# Mutating a minibinder against seed maturation protein PM36

A lone tryptophan was the most distinctive residue of the largely helical binding site on seed maturation protein PM36. The starting binder, 63 residues long, laid two helices across this site.

Target sequence: MQAQDYLFVRAFVPFVASVLIKAWKESDCSGDMEVILGGMASLEDEISWFKTEANKWGISLSDVVPQQANKNYCGLLESLMSPDAEYTVAITAFWAIETVYQESFAHCIEEGSKTPPELKETCVRWGNEAFGKYCQSLQNIANRCLQKASDEELKKAEVMLLSVLEHEVEFWNMSRGNV

Starting binder: MSLKSKIKKQYKAPLAELKMQLKELEDDGDDSYDNRIKKKILKRAINILEKLFEDDDDDDDDN

The two are predicted to dock like this:
């Protein structure tokens, strides 16, 4: 589980950097870049955390064999890095990825959850309120972009949201051992 | 090409673009508050990418 997440997070970094570049070129609001940079900094911290955890447990992150769901999701990220992908579409996908990730872990710590005790720290780390506020900041950017978007961009964003959700389902199924 | 190699290569284009944008701001010579903020953002993003690019160095030995 964590080793597949590490690999995805490594791929997520250059994707987020590409979103920052799109904001630089297409957004007239420097506040967008600060939010996106905050996301990059959080990913740097998360990679450091993965390495610390792997070291504690004697797990090799370099020996990770990517599963198909991970390859497919990383392929989606790569497609969004293209210069042809509009900022509106890329920022909407970014928001959706972060939000689904946050909400999934928030459900893990809800009352009545059967989350194993050894996974609770991970669920708190990704499901906490501070991360939720970050996701709200991304939502505000995406909503602003969508309000200005052409009908074509809105359709592209909707198709991309559905694609993100499909990839999330496959990624979570991989994590539960349902391969 | 393996997924890990593909991912590592995906750092290169964003890094190059951020460095180009930073150089353009530095050459412009505008030291307004907004430009100082923009330079800080670009420098931080470059630093993150460079550290993580080097950090994911599981170089295959070529002997």
């Amino acid at each position: 589980m964590q080793a597949q997440d590490y690999l995805f997070v490594r791929a997520f970094v250059p994707f987020v950097a590409s979103v920052l570049i799109k904001a630089w070129k297409e957004s007239d609001c420097s506040g967008d870049m600060e939010v996106i940079l905050g996301g990059m900094a959080s990913l740097e911290d998360e990679i450091s955390w993965f390495k610390t955890e792997a070291n504690k447990w004697g797990i090799s992150l370099s020996d990770v064999v990517p599963q198909q769901a991970n390859k497919n999701y990383c392929g989606l990220l790569e497609s969004l890095m293209s210069p042809d992908a509009e900022y509106t579409v890329a920022i909407t996908a970014f928001w959706a990825i972060e939000t689904v990730y946050q909400e999934s872990f928030a459900h893990c710590i809800e009352e009545g959850s059967k989350t194993p005790p050894e996974l609770k720290e991970t669920c708190v780390r990704w499901g906490n309120e501070a991360f939720g506020k970050y996701c709200q900041s991304l939502q505000n950017i995406a909503n602003r972009c969508l309000q200005k978007a052409s009908d074509e961009e809105l359709k592209k964003a909707e198709v991309m949201l559905l694609s993100v959700l499909e990839h999330e389902v496959e990624f979570w199924n991989m994590s539960r051992g349902n391969v | 090409m393996s997924l890990k190699s593909k991912i590592k290569k995906q750092y290169k284009a964003p890094l190059a673009e951020l460095k180009m944008q930073l150089k353009e701001l530095e050459d412009d010579g505008d030291d307004s508050y907004d430009n100082r903020i923009k330079k800080k953002i670009l420098k931080r993003a470059i630093n993150i990418l460079e550290k993580l690019f080097e950090d994911d160095d599981d170089d295959d030995d070529d002997n």

All structures and binding changes described here were predicted by computation, not observed in experiments. Each mutant was compared with the parent sequence, meaning the best design up to that point.

1. I7T/L42F changed the binder's I7, which touched target L7, R10 and A11, and its L42, which rested against the tryptophan, target W24. Predicted binding was weaker. F42 added target M33, but T7 lost target L7. The smaller, polar threonine may have filled that spot poorly, although neither mutation was tested alone.

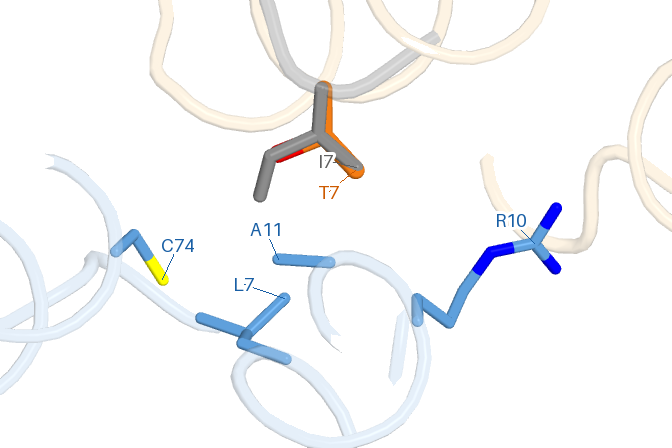
I7T beside target L7, R10, A11 and C74, with the old side chain gray, the new one orange and target residues blue. Dashes in these pictures mark polar contacts in a single prediction; some don't hold up in repeat predictions, and the text doesn't count them.

2. Q21E/L49W replaced a glutamine hydrogen-bonded to target W24 and a leucine lying against target A17 and M40. The mutant scored far below the parent sequence. No reliable pose emerged, so the cause was uncertain, but tryptophan was plausibly too bulky for the leucine's space.

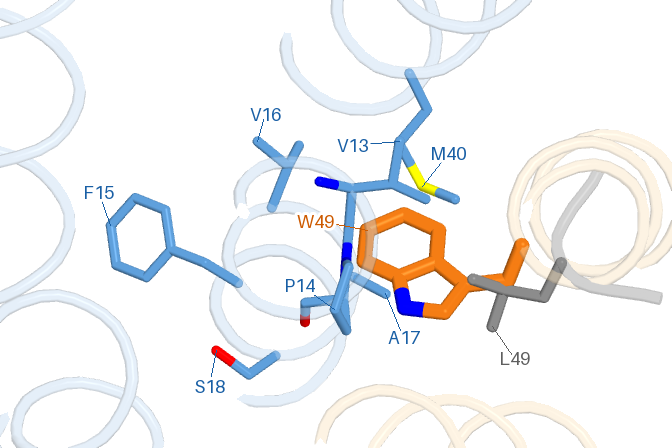
L49W laid onto the parent's pose, near target V13, P14, A17 and M40.

3. K4S/Y11P altered two residues that hydrogen-bonded to the target backbone, K4 at target S62 and Y11 at target R10. Y11 also touched target V13 and P14. Predicted binding was much weaker. S4 had no stable partner, and P11 kept only target P14. Losing the hydrogen bonds probably hurt, and proline may also have distorted the first helix.

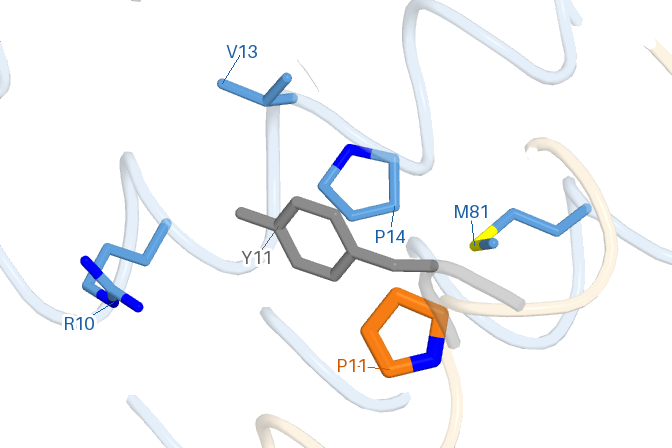
Y11P with target R10, V13, P14 and M81.

4. K6R/K9M exchanged one lysine that formed a salt bridge with target E78 and another with no lasting target contact. Predicted binding was essentially unchanged, and the parent sequence was kept. R6 preserved the bridge and M9 stayed out of the interface, suggesting that either positive side chain served at position 6.

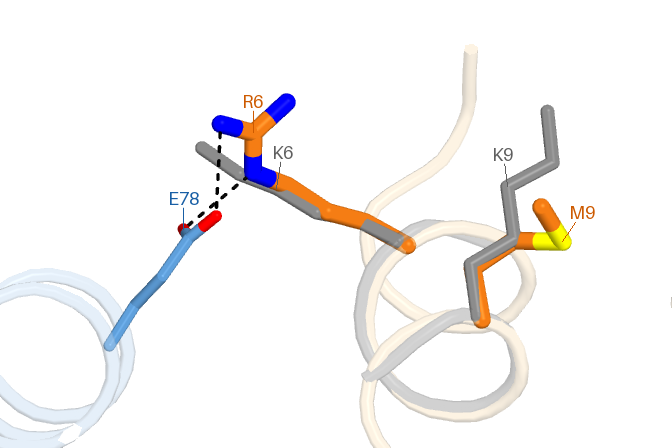
K6R/K9M with target E78.

5. In Q10E/L18R, the original glutamine had touched target P14, E78 and M81, and the leucine target I21. This mutant scored far below the parent sequence and could not be placed with confidence. A negative charge beside target E78, or a positive one against a hydrocarbon side chain, could have been responsible.

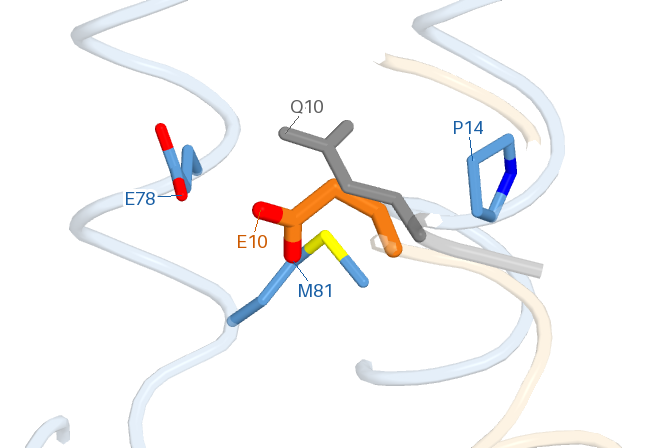
Q10E laid onto the parent's pose, near target P14, E78 and M81.

6. P14M/E17Y replaced the binder's P14, which met target M81, and its E17, which touched target I21 and paired with target K25. Predicted binding weakened. M14 reached further, adding target P14, A17, S18 and I21, while Y17 lay against target I21 and K25 without a salt bridge. The lost charge pair, together with contacts lost by binder L3, I7 and Q10, may have outweighed the extra packing.

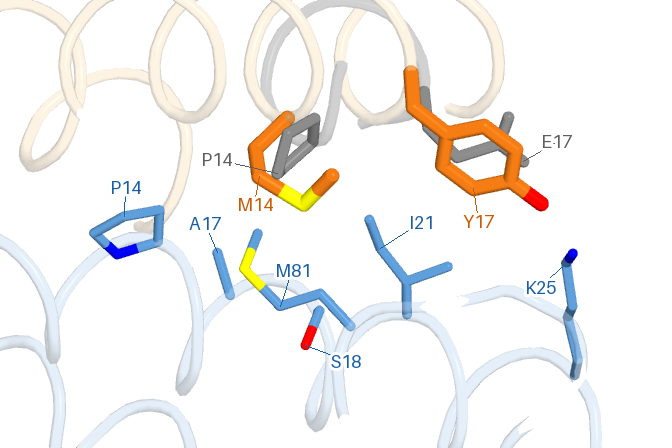
P14M/E17Y among target P14, A17, S18, I21, K25 and M81.

7. L49F/D56R changed the leucine next to target A17 and M40 and a loop aspartate that formed a salt bridge with target R10. The result was much weaker predicted binding. F49 left target M40 and lay against target V13, P14 and A17, while R56 only grazed target R10. An oversized ring and repulsion between arginines were both plausible causes.

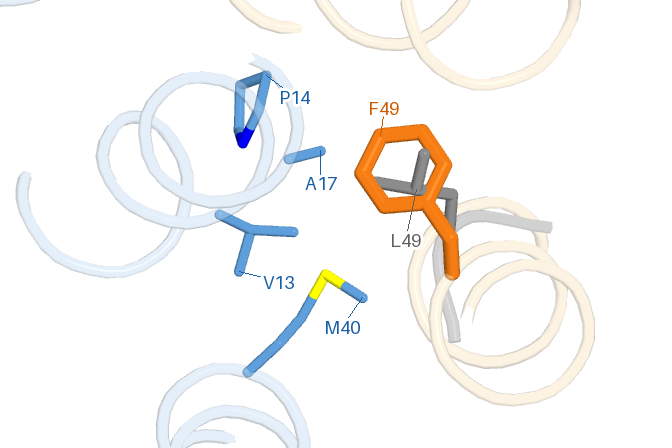
L49F with target V13, P14, A17 and M40.

8. Q21I/L52E replaced the glutamine bonded to target W24 and a leucine that touched target V13, E44 and I47. The mutant scored about level with the parent sequence and was not adopted. Binder I21 still met target W24, hinting that the hydrogen bond there was dispensable. E52 retained target I47 and a backbone hydrogen bond to target R10, but sat near the like-charged target E44. The contacts did not explain why this was tolerated.

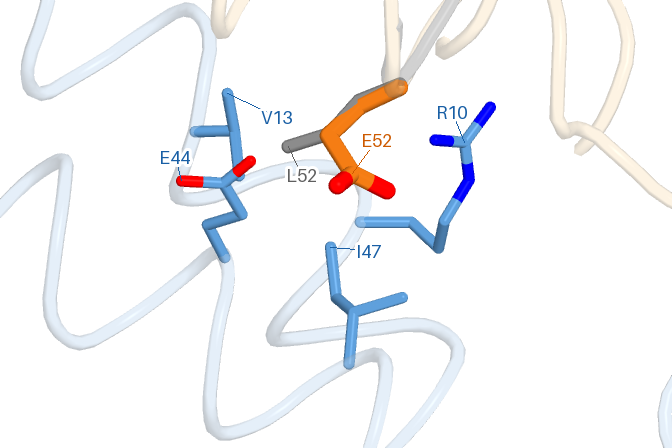
L52E with target R10, V13, E44 and I47.

9. R44V/A45G altered neighbors on the second helix: R44 touched target L37 and paired with target E44, while A45 sat against target M40. Predicted binding was far weaker, and the model gave no dependable pose. Valine could not form the salt bridge, and glycine tends to loosen helices, so either may have contributed.

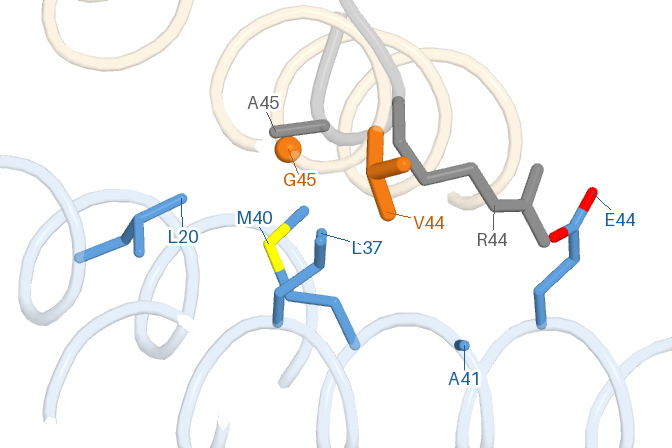
R44V/A45G laid onto the parent's pose, near target L37, M40 and E44.

10. Q10N/D62A shortened the glutamine beside target P14, E78 and M81 and replaced a tail aspartate with no regular target partner. Predicted binding hardly moved, so the parent sequence stayed. N10 kept the same neighbors, suggesting that either neutral amide fitted there.

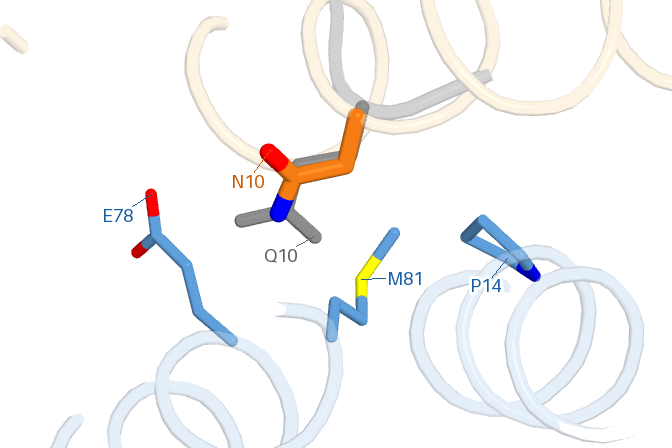
Q10N with target P14, E78 and M81.

11. L3R/I41V changed a leucine nestled among target L7, P66, K71 and C74 and an isoleucine against target M33, E34 and L37. It scored far below the parent sequence. R3 held only target P66, V41 traded target E34 for L20, and binder I7 lost target L7 and A11. Arginine may have unseated the start of the first helix, though the valine's share could not be separated.

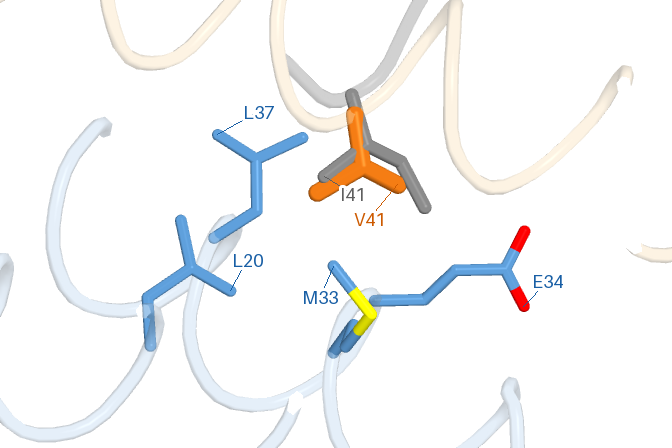
I41V with target L20, M33, E34 and L37.

12. K4R/L49P replaced the lysine bonded to the backbone of target S62 and the leucine beside target A17 and M40. Predicted binding proved much weaker, with no trustworthy placement of the binder. Proline within the second helix was the likelier cause, since it cannot donate the backbone hydrogen bond a helix needs.

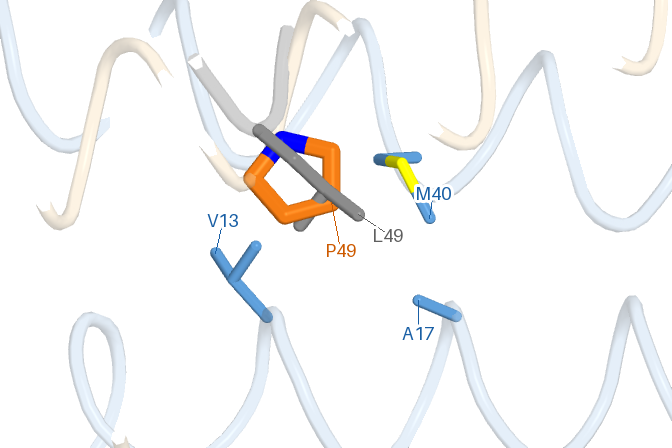
L49P laid onto the parent's pose, near target V13, A17 and M40.

13. I7D/A45F changed the isoleucine touching target L7, R10 and A11 and the alanine facing target M40. The mutant scored far below the parent sequence, and its pose was unresolved. Aspartate probably put a charge where nonpolar packing was needed, and phenylalanine may have crowded the alanine's narrow space.

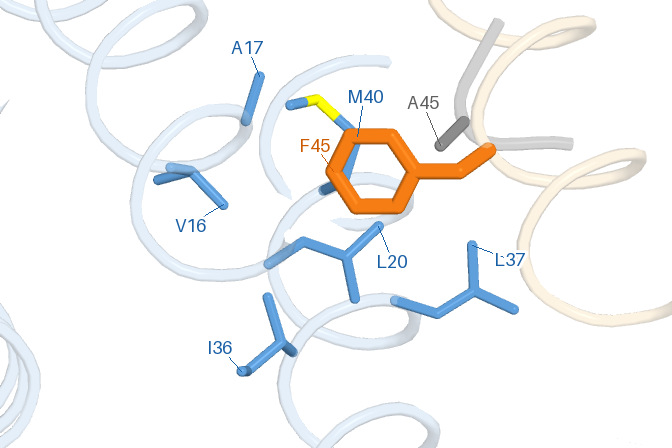
A45F laid onto the parent's pose, near target V16, A17, L20, I36, L37 and M40.

14. E24I/D56F replaced a glutamate with no consistent target contact and the aspartate paired with target R10. Predicted binding was stronger, and this mutant became the parent sequence. F56 lay against target R10, binder D55 took over the salt bridge, and I24 still had no stable partner. Aromatic rings can pack favorably against arginine, which may explain the gain, but an effect of E24I could not be excluded.

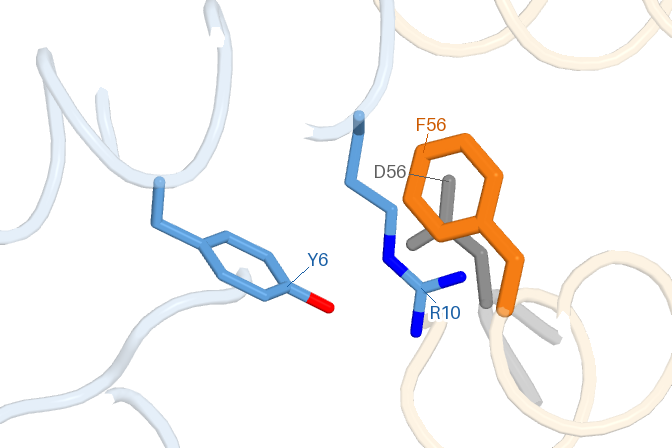
D56F with target Y6 and R10.

15. Q21V/L42F changed the glutamine and leucine that both touched target W24. The mutant scored above the new parent sequence and was carried forward. V21 kept against target W24, F42 spanned target L20, W24 and M33, and binder I24 now reached the tryptophan, while binder L25 and K38 left it. K38 instead paired with target D28, and binder D34 hydrogen-bonded to target S30. A better nonpolar cluster around the tryptophan was a likely reason. L42F had also appeared in mutant 1, so the differing outcomes presumably reflected the mutations accompanying it.

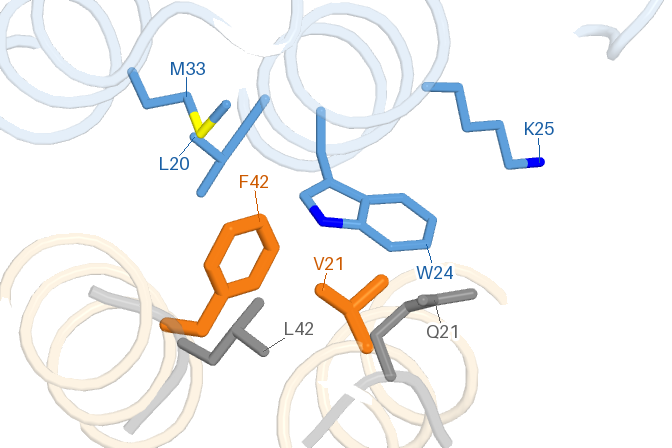
Q21V/L42F with target L20, W24, K25 and M33.

The best design overall carried Q21V/E24I/L42F/D56F. It scored above the start and had a confidently predicted interface.

Final binder: MSLKSKIKKQYKAPLAELKMVLKILEDDGDDSYDNRIKKKIFKRAINILEKLFEDFDDDDDDN

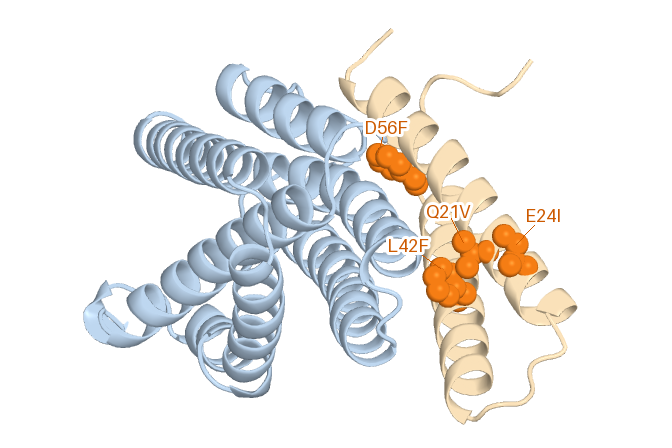
The final complex, with the target pale blue, the binder pale orange and side chains that differ from the start as orange spheres.

The predictions favored a nonpolar core along both binder helices: L3 near target P66 and C74, I7 against target L7 and A11, Y11 over target V13 and P14, and I41, a small A45 and I48 along the target's M33 to E44 stretch. Around target W24, they favored aliphatic residues at binder positions 21 and 24 together with an aromatic at 42. Beside target R10, the best design combined an aromatic at 56 with an acid at 55. It also retained positive residues at 6 and 44, facing target E78 and E44, and a neutral amide at 10.

The predictions disfavored new prolines or glycine within the helices, large rings at binder positions 45 and 49, charges at 3, 7, 10 and 18, and arginine facing target R10. Because mutations came in pairs, each of these single-position preferences remained an inference.